Q: The target is an ACT domain-containing protein from Oscillospiraceae, with this sequence: MKFRLTIDIDELNYAQAIRAILPFVKKEDIPLPEMVLSAAESPGVLENFLKFIPREKQDELILKTFDKNKVRIIAKAHRTAAKYGVDMKISDVSLEERTDDVIVY

The starting nanobody, numbered sequentially along its chain, is: QVQLVESGGGLVQAGGSLRLSCGASGTISSFSIMGWYRQASGKQRELVASITINGGTYYADSVKGRFTISRDNAKNTVYLQMNSLKPEDTAVYYCKAYTVSNFDFYEYWGQGTQVTVSS

Predicted structure:
């Protein structure tokens, strides 16, 4: 049997998310300046830089960063599952904007 | 056509101080982040310190407590106060800055200024 897991995220801290993936990705696959990424562990650098960027652009940056790093994200998920004794094969992951549209039948 | 211009480099005795300045020539918008890199002879260029437009700072471990970065947002100028200088601080110091325009990042480099610390 093939499964699909869907996770709804209502709030995401973009600076924390970027900081968390930095050890596992190439800096060139994150659309932020190298100076910002090199200093990302310093408190406030990512947060203050992101606040300079319009929110819509921050949203696009997060979606692009996830998409460019899908392979590394899947590899990390496999390693984490294996750490807990679970053997699984993940074929894809995706992140997309969730709309709050009301469905009318 | 925007160029960053460094000043304040030179020769100083160990334990001394220098203040580097970096400003832009020409018409520019505000820089979202500014900072300093250095390159010692035979080594790779390394980030020394950076400062965001809202005051977030970073320092390399080798300079913490000795160097202080600051900026004047009205002038788009960044400063590096270098105290308690050591011979290992000898390098060419480069200013670098980024601006954001229409959701794109534009980078600017200075040409570098030599800092030499004699023992």
């Amino acid at each position: 049997m093939k499964f699909r897991l869907t996770i709804d995220i209502d709030e995401l801290n973009y600076a924390q998310a970027i900081r968390a993936i930095l050890p596992f990705v190439k800096k060139e696959d994150i659309p932020l300046p190298e100076m910002v990424l090199s200093a990302a562990e310093s408190p406030g650098v990512l947060e203050n830089f992101l606040k300079f960027i319009p929110r819509e652009k921050q949203d696009e940056l997060i979606l692009k960063t996830f998409d460019k790093n899908k392979v590394r994200i899947i590899a990390k998920a496999h390693r984490t599952a294996a750490k807990y004794g679970v053997d699984m094969k993940i074929s894809d992951v995706s992140l997309e904007e969730r709309t709050d549209d009301v469905i009318v039948y | 056509q925007v160029q960053l211009v460094e000043s304040g480099g030179g020769l100083v005795q160990a334990g001394g101080s220098l203040r580097l300045s970096c400003g832009a020539s020409g018409t520019i918008s505000s820089f979202s982040i500014m900072g300093w890199y250095r390159q010692a002879s035979g080594k790779q260029r390394e980030l020394v310190a950076s400062i965001t437009i809202n005051g977030g700072t970073y320092y390399a471990d080798s300079v913490k407590g000795r160097f202080t970065i600051s900026r004047d947002n009205a002038k788009n100028t960044v400063y590096l106060q270098m105290n308690s200088l050591k011979p290992e601080d000898t390098a060419v110091y480069y200013c670098k800055a980024y601006t954001v325009s229409n959701f794109d990042f534009y980078e600017y480099w200075g040409q570098g200024t030599q800092v030499t610390v004699s023992s």

A: All structures and binding effects here are computed estimates that experiments would have to confirm.

Q: Does I33→F, in the binder's CDR1, make it a weaker binder?

A: Yes, it is predicted to be weaker, so the start remains the working design. An aromatic ring replaces a branched aliphatic side chain, but neither design has a reliable placement on the target, so contacts cannot explain the loss.

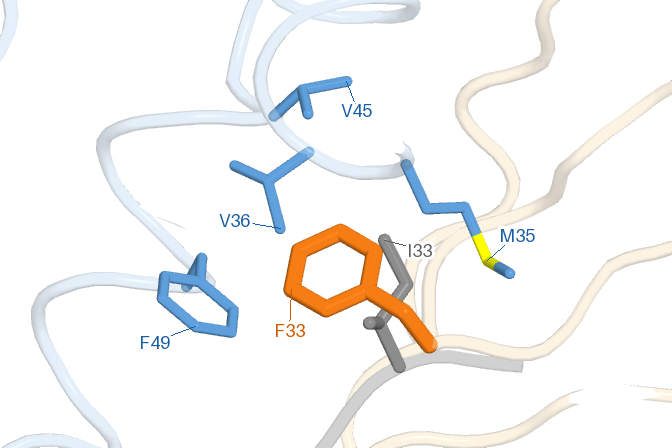
I33→F is shown with target M35, V36, V45 and F49, the old side chain in gray, the new in orange and target residues in blue. These views use one predicted model apiece and draw its polar contacts as dashes; a bond that most other predictions lack is treated as absent in the text.

Q: Does Y58→E, in CDR2, compromise binding relative to the working design?

A: Yes, it compromises predicted binding, and Y58 stays. Glutamate trades a broad aromatic surface for a negative charge. With both poses uncertain, the cause remains open.

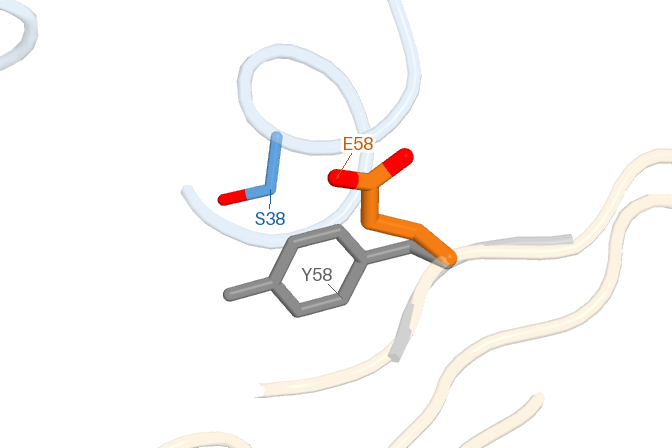
Y58→E is shown with target S38, the old binder laid onto the new pose.

Q: With I33→L + I53→D + N54→H, across CDR1 and CDR2, does the binder become less sticky?

A: Yes, less sticky in the predictions, so none is kept. The variant reshapes one hydrophobic side chain, makes another acidic and adds a histidine ring. There is still no dependable pose, and no single edit can be blamed.

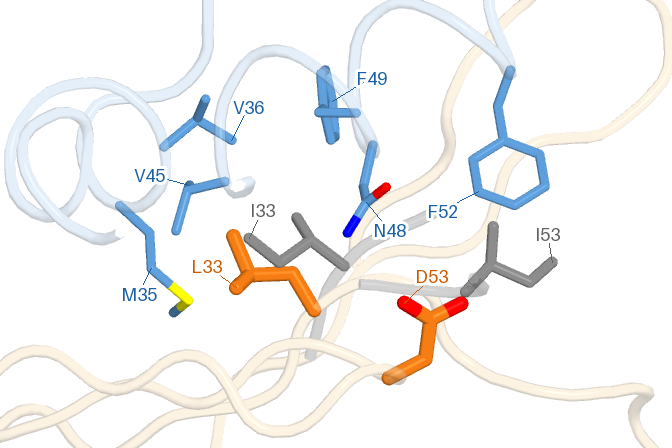
I33→L and I53→D are shown with target M35, V36, V45, N48, F49 and F52.

Q: If the working design acquires K96→W, at the base of CDR3, which way does binding move?

A: Downward, the predictions suggest, and K96 stays. A bulky indole replaces a flexible, positively charged side chain, but the binder's placement remains too uncertain to say why that hurts.

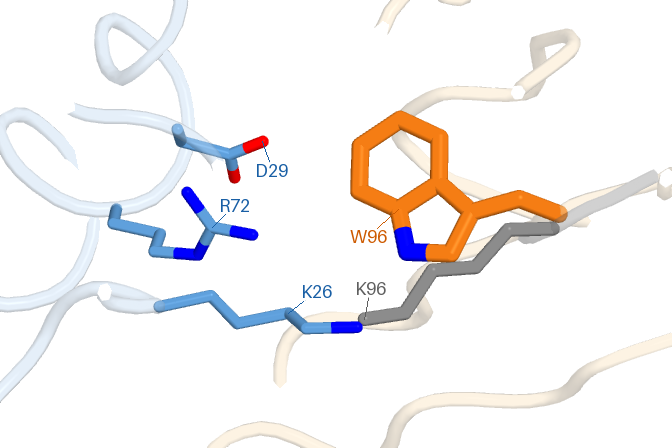
K96→W is shown with target K26, D29 and R72, the old binder laid onto the new pose.

Q: Does G56→P, in CDR2, make this a weaker binder?

A: Not weaker; far stronger, in fact, as predicted, and it becomes the working design. The binder now has a credible pose, with P56 against target G44, V45 and N48, where a loop leads into a helix. Proline probably steadies CDR2 by restricting its backbone, while its ring can lie close to target G44, which has no side chain in the way.

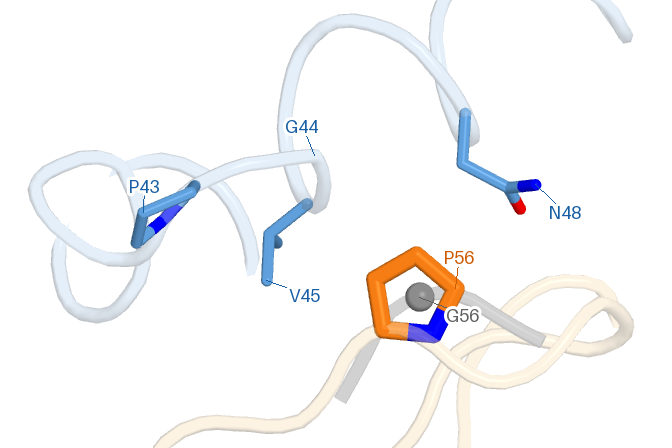
G56→P is shown with target P43, G44, V45 and N48.

Q: Does I33→F + G35→W + T52→S, in CDR1 and CDR2, compromise binding?

A: Yes, severely in the predictions, and the variant is dropped. Beforehand, binder I33 rests on target M35, V36 and F49, binder G35 grazes target M35, and binder T52 meets target V45 and hydrogen-bonds to N48. Afterward there is no reliable pose. The two larger rings may crowd the area around target M35, though the smaller serine could also contribute.

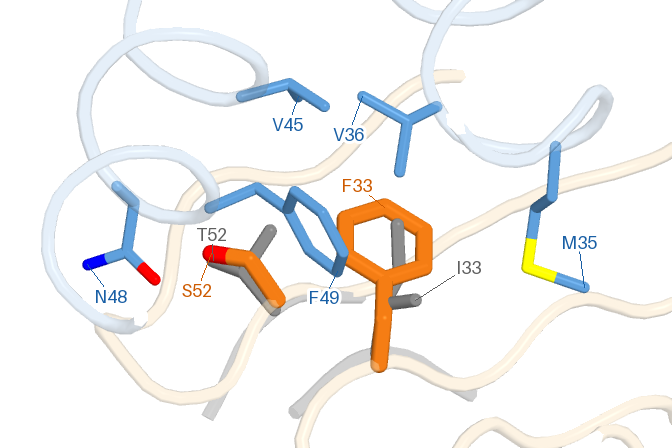
I33→F and T52→S are shown with target M35, V36, V45, N48 and F49, the variant laid onto the earlier design's pose.

Q: With P56→G + N102→G + E107→D, in CDR2 and CDR3, does the binder become less sticky?

A: Yes, it is modelled as less sticky, so P56 stays. Glycine there only brushes target V45 and N48. Binder position 102 goes from no lasting contact to grazing target P54, and 107 has none either way. Binder V100, F103 and F105 gain contacts with target I53, E56 and K57, respectively, but these seem not to make up for losing the proline.

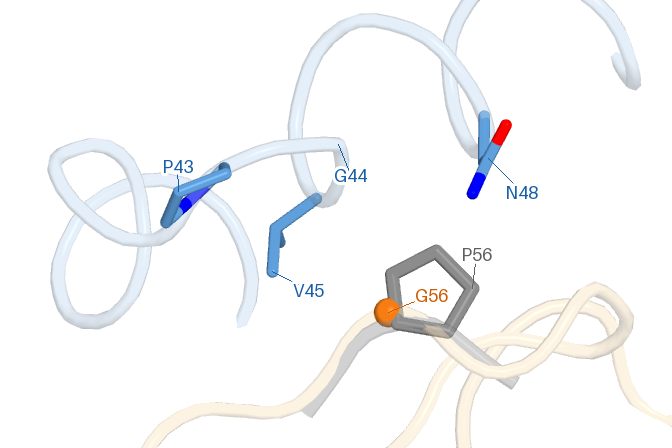
P56→G is shown with target P43, G44, V45 and N48.

Q: Suppose the working design acquires S32→A + F103→L, in CDR1 and CDR3. Where does binding go?

A: Upward, by prediction, and both edits join P56 in the working design. Binder position 32 still lies against target F49 and F52, and 103 against target I53, K57 and L61. Binder N102 gains contact with target K57, while framework L47 loses target S38. Alanine may suit the two aromatic rings better than a hydroxyl does, and leucine may fit its patch more easily, but the credit cannot be divided.

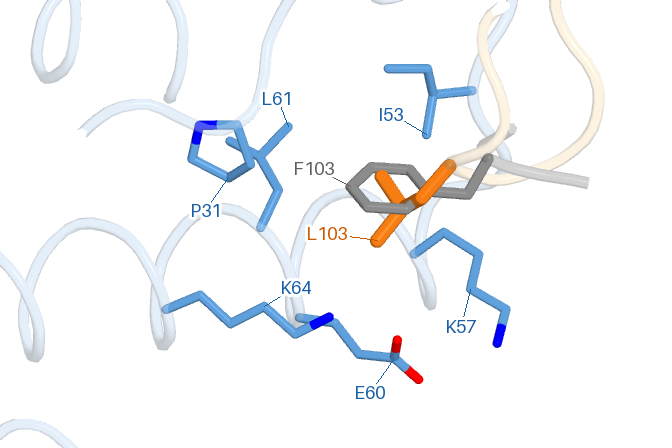
F103→L is shown with target P31, I53, K57, E60, L61 and K64.

Q: Does I33→L + F105→Y, in those same loops, make a weaker binder?

A: Yes, a far weaker one as computed, and neither is kept. Binder position 33 retains target M35, V36 and F49, and 105 retains target L32, P33, F49 and I53, though binder L103 loses target L61. These contacts hardly explain so large a drop. Different branching at 33, or a hydroxyl at 105, may fit poorly in such nonpolar surroundings.

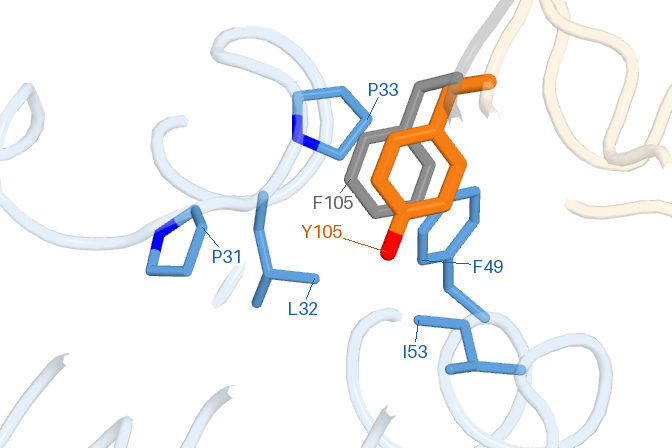
F105→Y is shown with target P31, L32, P33, F49 and I53.

Q: Does restoring two starting residues, A32→S + P56→G, compromise binding?

A: Yes, predicted binding falls sharply, so A32 and P56 stay. Serine still meets target F49 and F52, but where proline sits against target G44 and V45, glycine only skims P43, V45 and N48. Binder L47 regains target S38, and binder T52 hydrogen-bonds to target N48, without rescuing the variant. Given proline's earlier effect alone, its removal is the likelier main cause.

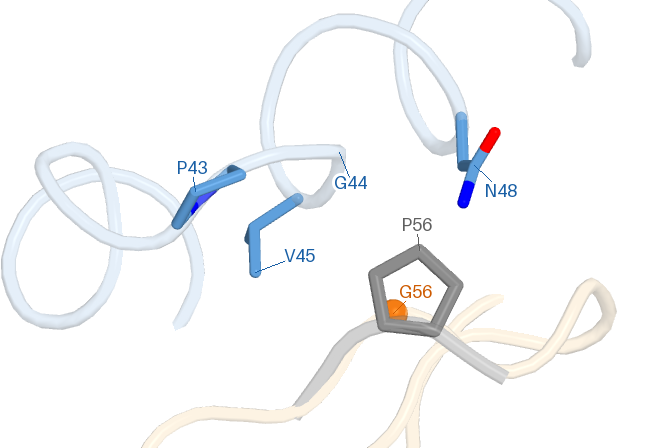
P56→G is shown with target P43, G44, V45 and N48.

Q: With N102→G alone, in CDR3, does the binder become less sticky?

A: No, it is expected to be about equally sticky, and the working design is unchanged. Asparagine leans on target K57, whereas glycine makes glancing contact with target I53, P54 and K57. The side chain appears to add little.

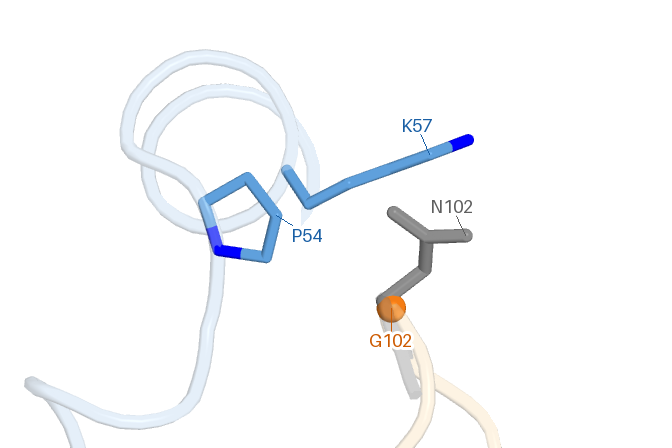
N102→G is shown with target P54 and K57.

Q: If the working design takes on K96→P, in CDR3, which direction does binding move?

A: Downward, as modelled, so K96 stays. Lysine lies against target M35, which proline scarcely reaches. Binder N102 loses target K57, and binder L103 trades target I53 and L61 for P54, although the L47 contact and T52 hydrogen bond return. Lysine's long hydrocarbon stem may suit methionine, and proline may also redirect CDR3.

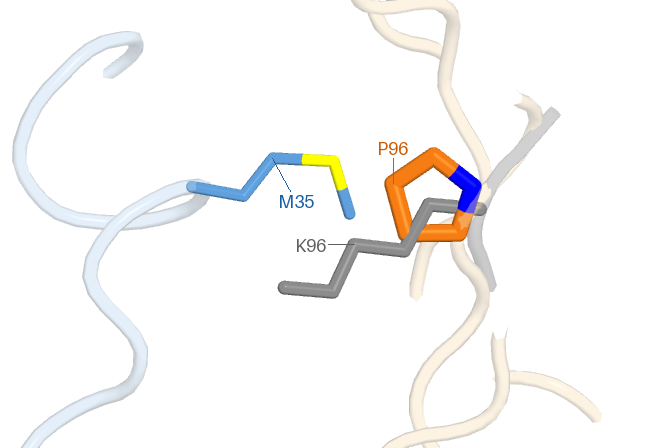
K96→P is shown with target M35.

Q: Does I33→K + Y98→L, in CDR1 and CDR3, weaken the binder?

A: Yes, it is predicted to be far weaker and is set aside. In the working design, I33 covers target M35, V36 and F49, and Y98 covers target P33 and M35. The variant has no trustworthy pose. Burying a charge in that hydrophobic patch is plausibly costly, and losing the tyrosine ring may add to it.

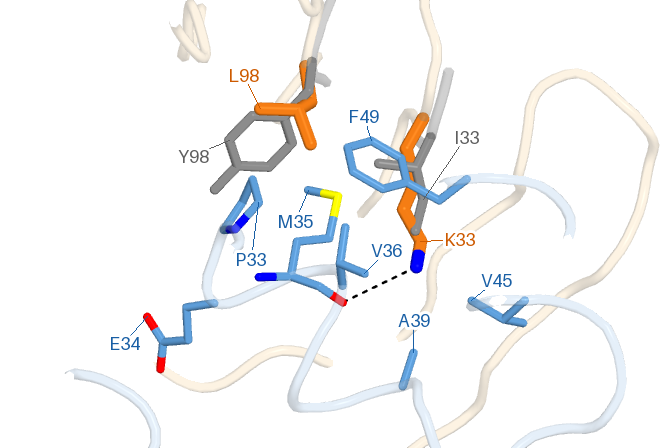
I33→K and Y98→L are shown with target P33, E34, M35, V36, A39, V45 and F49.

Q: Does T52→P, in CDR2, compromise binding relative to the working design?

A: Yes, it greatly compromises computed binding, and T52 stays. Threonine sits against target V45 and N48, while proline holds no lasting contact. Binder T57 also loses its backbone hydrogen bond to target S42, and binder N102 and L103 lose target K57 and L61. The backbone restriction that seems useful at 56 probably distorts the loop here.

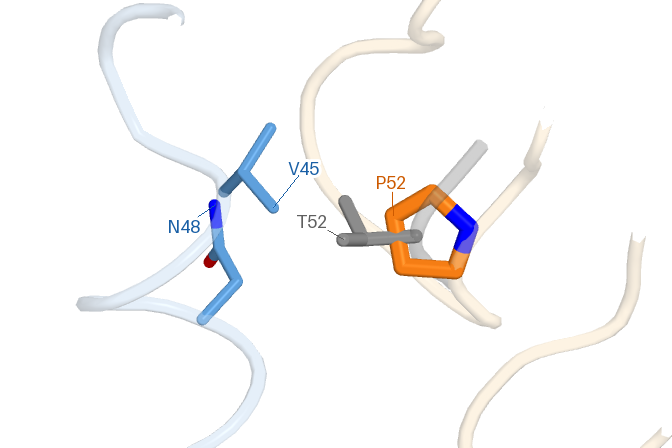
T52→P is shown with target V45 and N48.

Q: With N54→G + T99→S + N102→G, in CDR2 and CDR3, is the binder less sticky?

A: No, about equally sticky by prediction, and the working design stands. Binder position 54 goes from resting on target N48 to grazing it, 99 has no stable contact either way, and 102 again loosens against target K57. These three side chains seem able to shrink together at little cost.

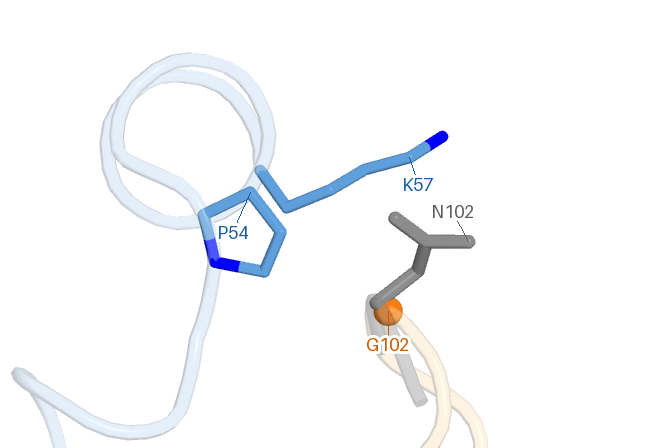
N102→G is shown with target P54 and K57.

Q: Supposing T57→Y is added in CDR2, which way does binding move?

A: Probably nowhere; the prediction stays about flat, and T57 remains. Both residues hydrogen-bond to target S42 through the backbone, which may be why such a different side chain matters so little.

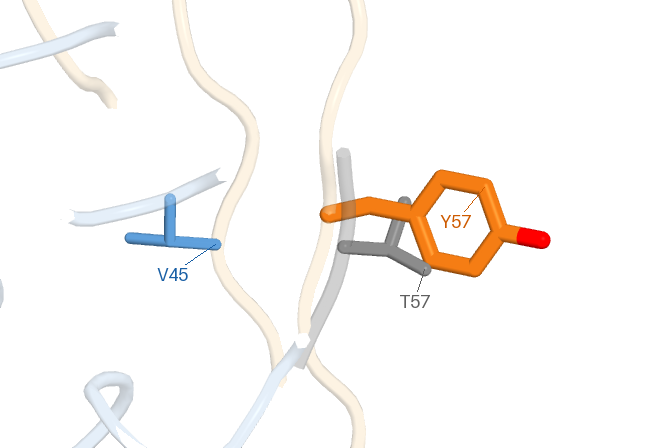
T57→Y is shown with target V45.

Q: Does A32→V + T52→F, in CDR1 and CDR2, make a weaker binder?

A: Yes, weaker as modelled, so neither carries forward. Valine keeps target F49 and F52, and the new phenylalanine adds target F49 to V45 and N48. Binder Y37, L47 and N54 gain target E34, S38 and F52, respectively. However, binder I33 loses target V36 and F49, and binder P56 loses target G44. The added bulk may displace contacts more valuable than those it creates.

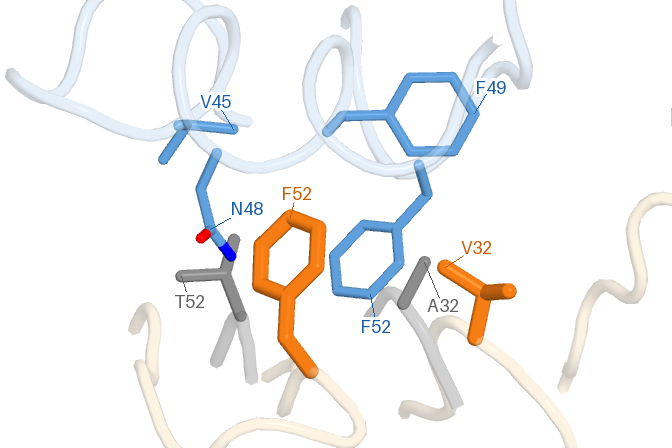
T52→F and A32→V are shown with target V45, N48, F49 and F52.

Q: Does T52→L + Y58→I + F105→V, in CDR2 and CDR3, compromise binding?

A: Yes, heavily in the predictions, and the variant is dropped. Beforehand, binder T52 meets target V45 and N48, binder Y58 meets target A39 and S42, and binder F105 spans target L32, P33, F49 and I53. Afterward the binder cannot be placed reliably. Losing two rings and threonine's hydroxyl may undo several supports at once, though none is isolated.

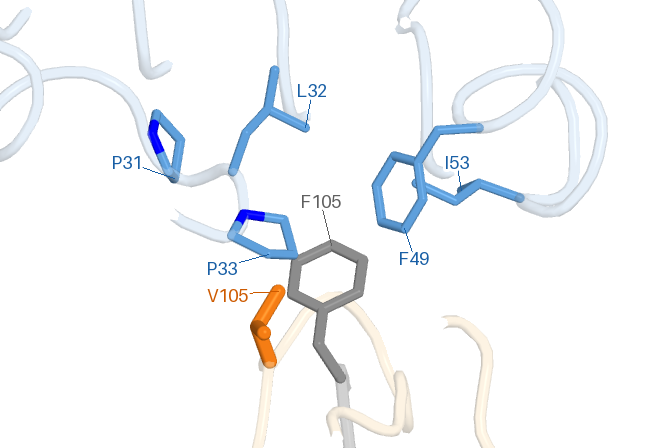
F105→V is shown with target P31, L32, P33, F49 and I53.

Q: With I53→N + N54→G + N102→G, in CDR2 and CDR3, does the binder become less sticky?

A: No, it is predicted to become stickier, and all three enter the working design. Binder N53 lies against target F52, as the isoleucine does. Binder position 54 swaps packing against target N48 for a backbone hydrogen bond to it, and binder T52 hydrogen-bonds to N48 too. Binder G102 again loosens to light contact with target I53, P54 and K57. The same two glycines are neutral alongside T99→S, which points to N53, perhaps working with G54 to settle CDR2 around target N48.

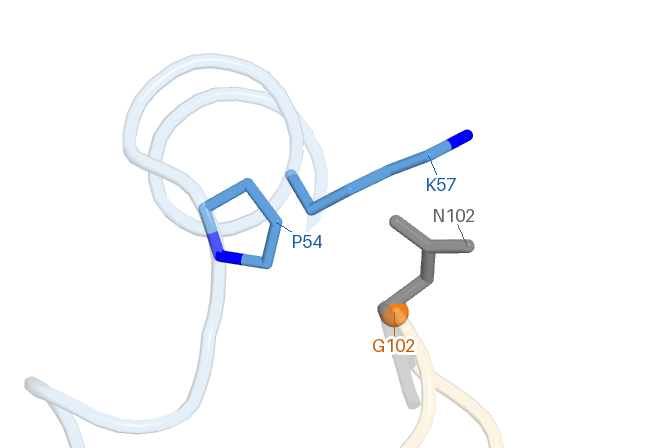
N102→G is shown with target P54 and K57.

Q: Which design is best overall?

A: The one carrying S32→A + I53→N + N54→G + G56→P + N102→G + F103→L. It is predicted to bind far better than the start, with moderate confidence in its interface. Its sequence is: QVQLVESGGGLVQAGGSLRLSCGASGTISSFAIMGWYRQASGKQRELVASITNGGPTYYADSVKGRFTISRDNAKNTVYLQMNSLKPEDTAVYYCKAYTVSGLDFYEYWGQGTQVTVSS

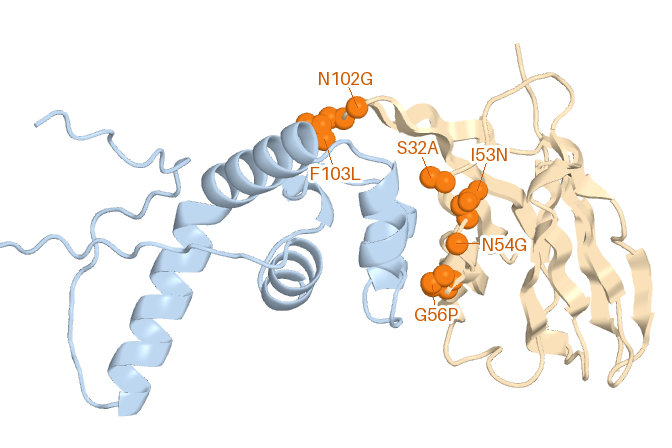
The whole final complex is shown with the target in pale blue, the binder in pale orange and the side chains that differ from the start as orange spheres.

Q: What does this target want from a binder?

A: The predictions favor closely fitted nonpolar side chains over the target's hydrophobic surface. In CDR1, small A32 meets target F49 and F52, and branched I33 meets target M35, V36 and F49. In CDR3, V100 covers target F49 and F52, L103 reaches target I53, K57 and L61, and the plain aromatic ring of F105 bridges target L32, P33, F49 and I53. Binder Y37, L47, S50, K96 and Y98 surround target M35, with Y37 also hydrogen-bonding to target E34.

In CDR2, they favor a particular backbone shape and hydrogen bonds. Proline at 56, against target G44, V45 and N48, is the clearest single gain. Small, polar T52 and flexible G54 bond to target N48, T57 bonds through the backbone to target S42, and aromatic Y58 lies along target A39, E41 and S42. Tyrosine at 57 and glycine at 102 are tolerated.

The predictions disfavor glycine at binder position 56, proline at 52 or 96, and, in the starting design, tryptophan at 96 or glutamate at 58. Every variant replacing binder I33, T52 or F105 also fares worse, though mostly with other edits alongside, so even conservative swaps there call for caution.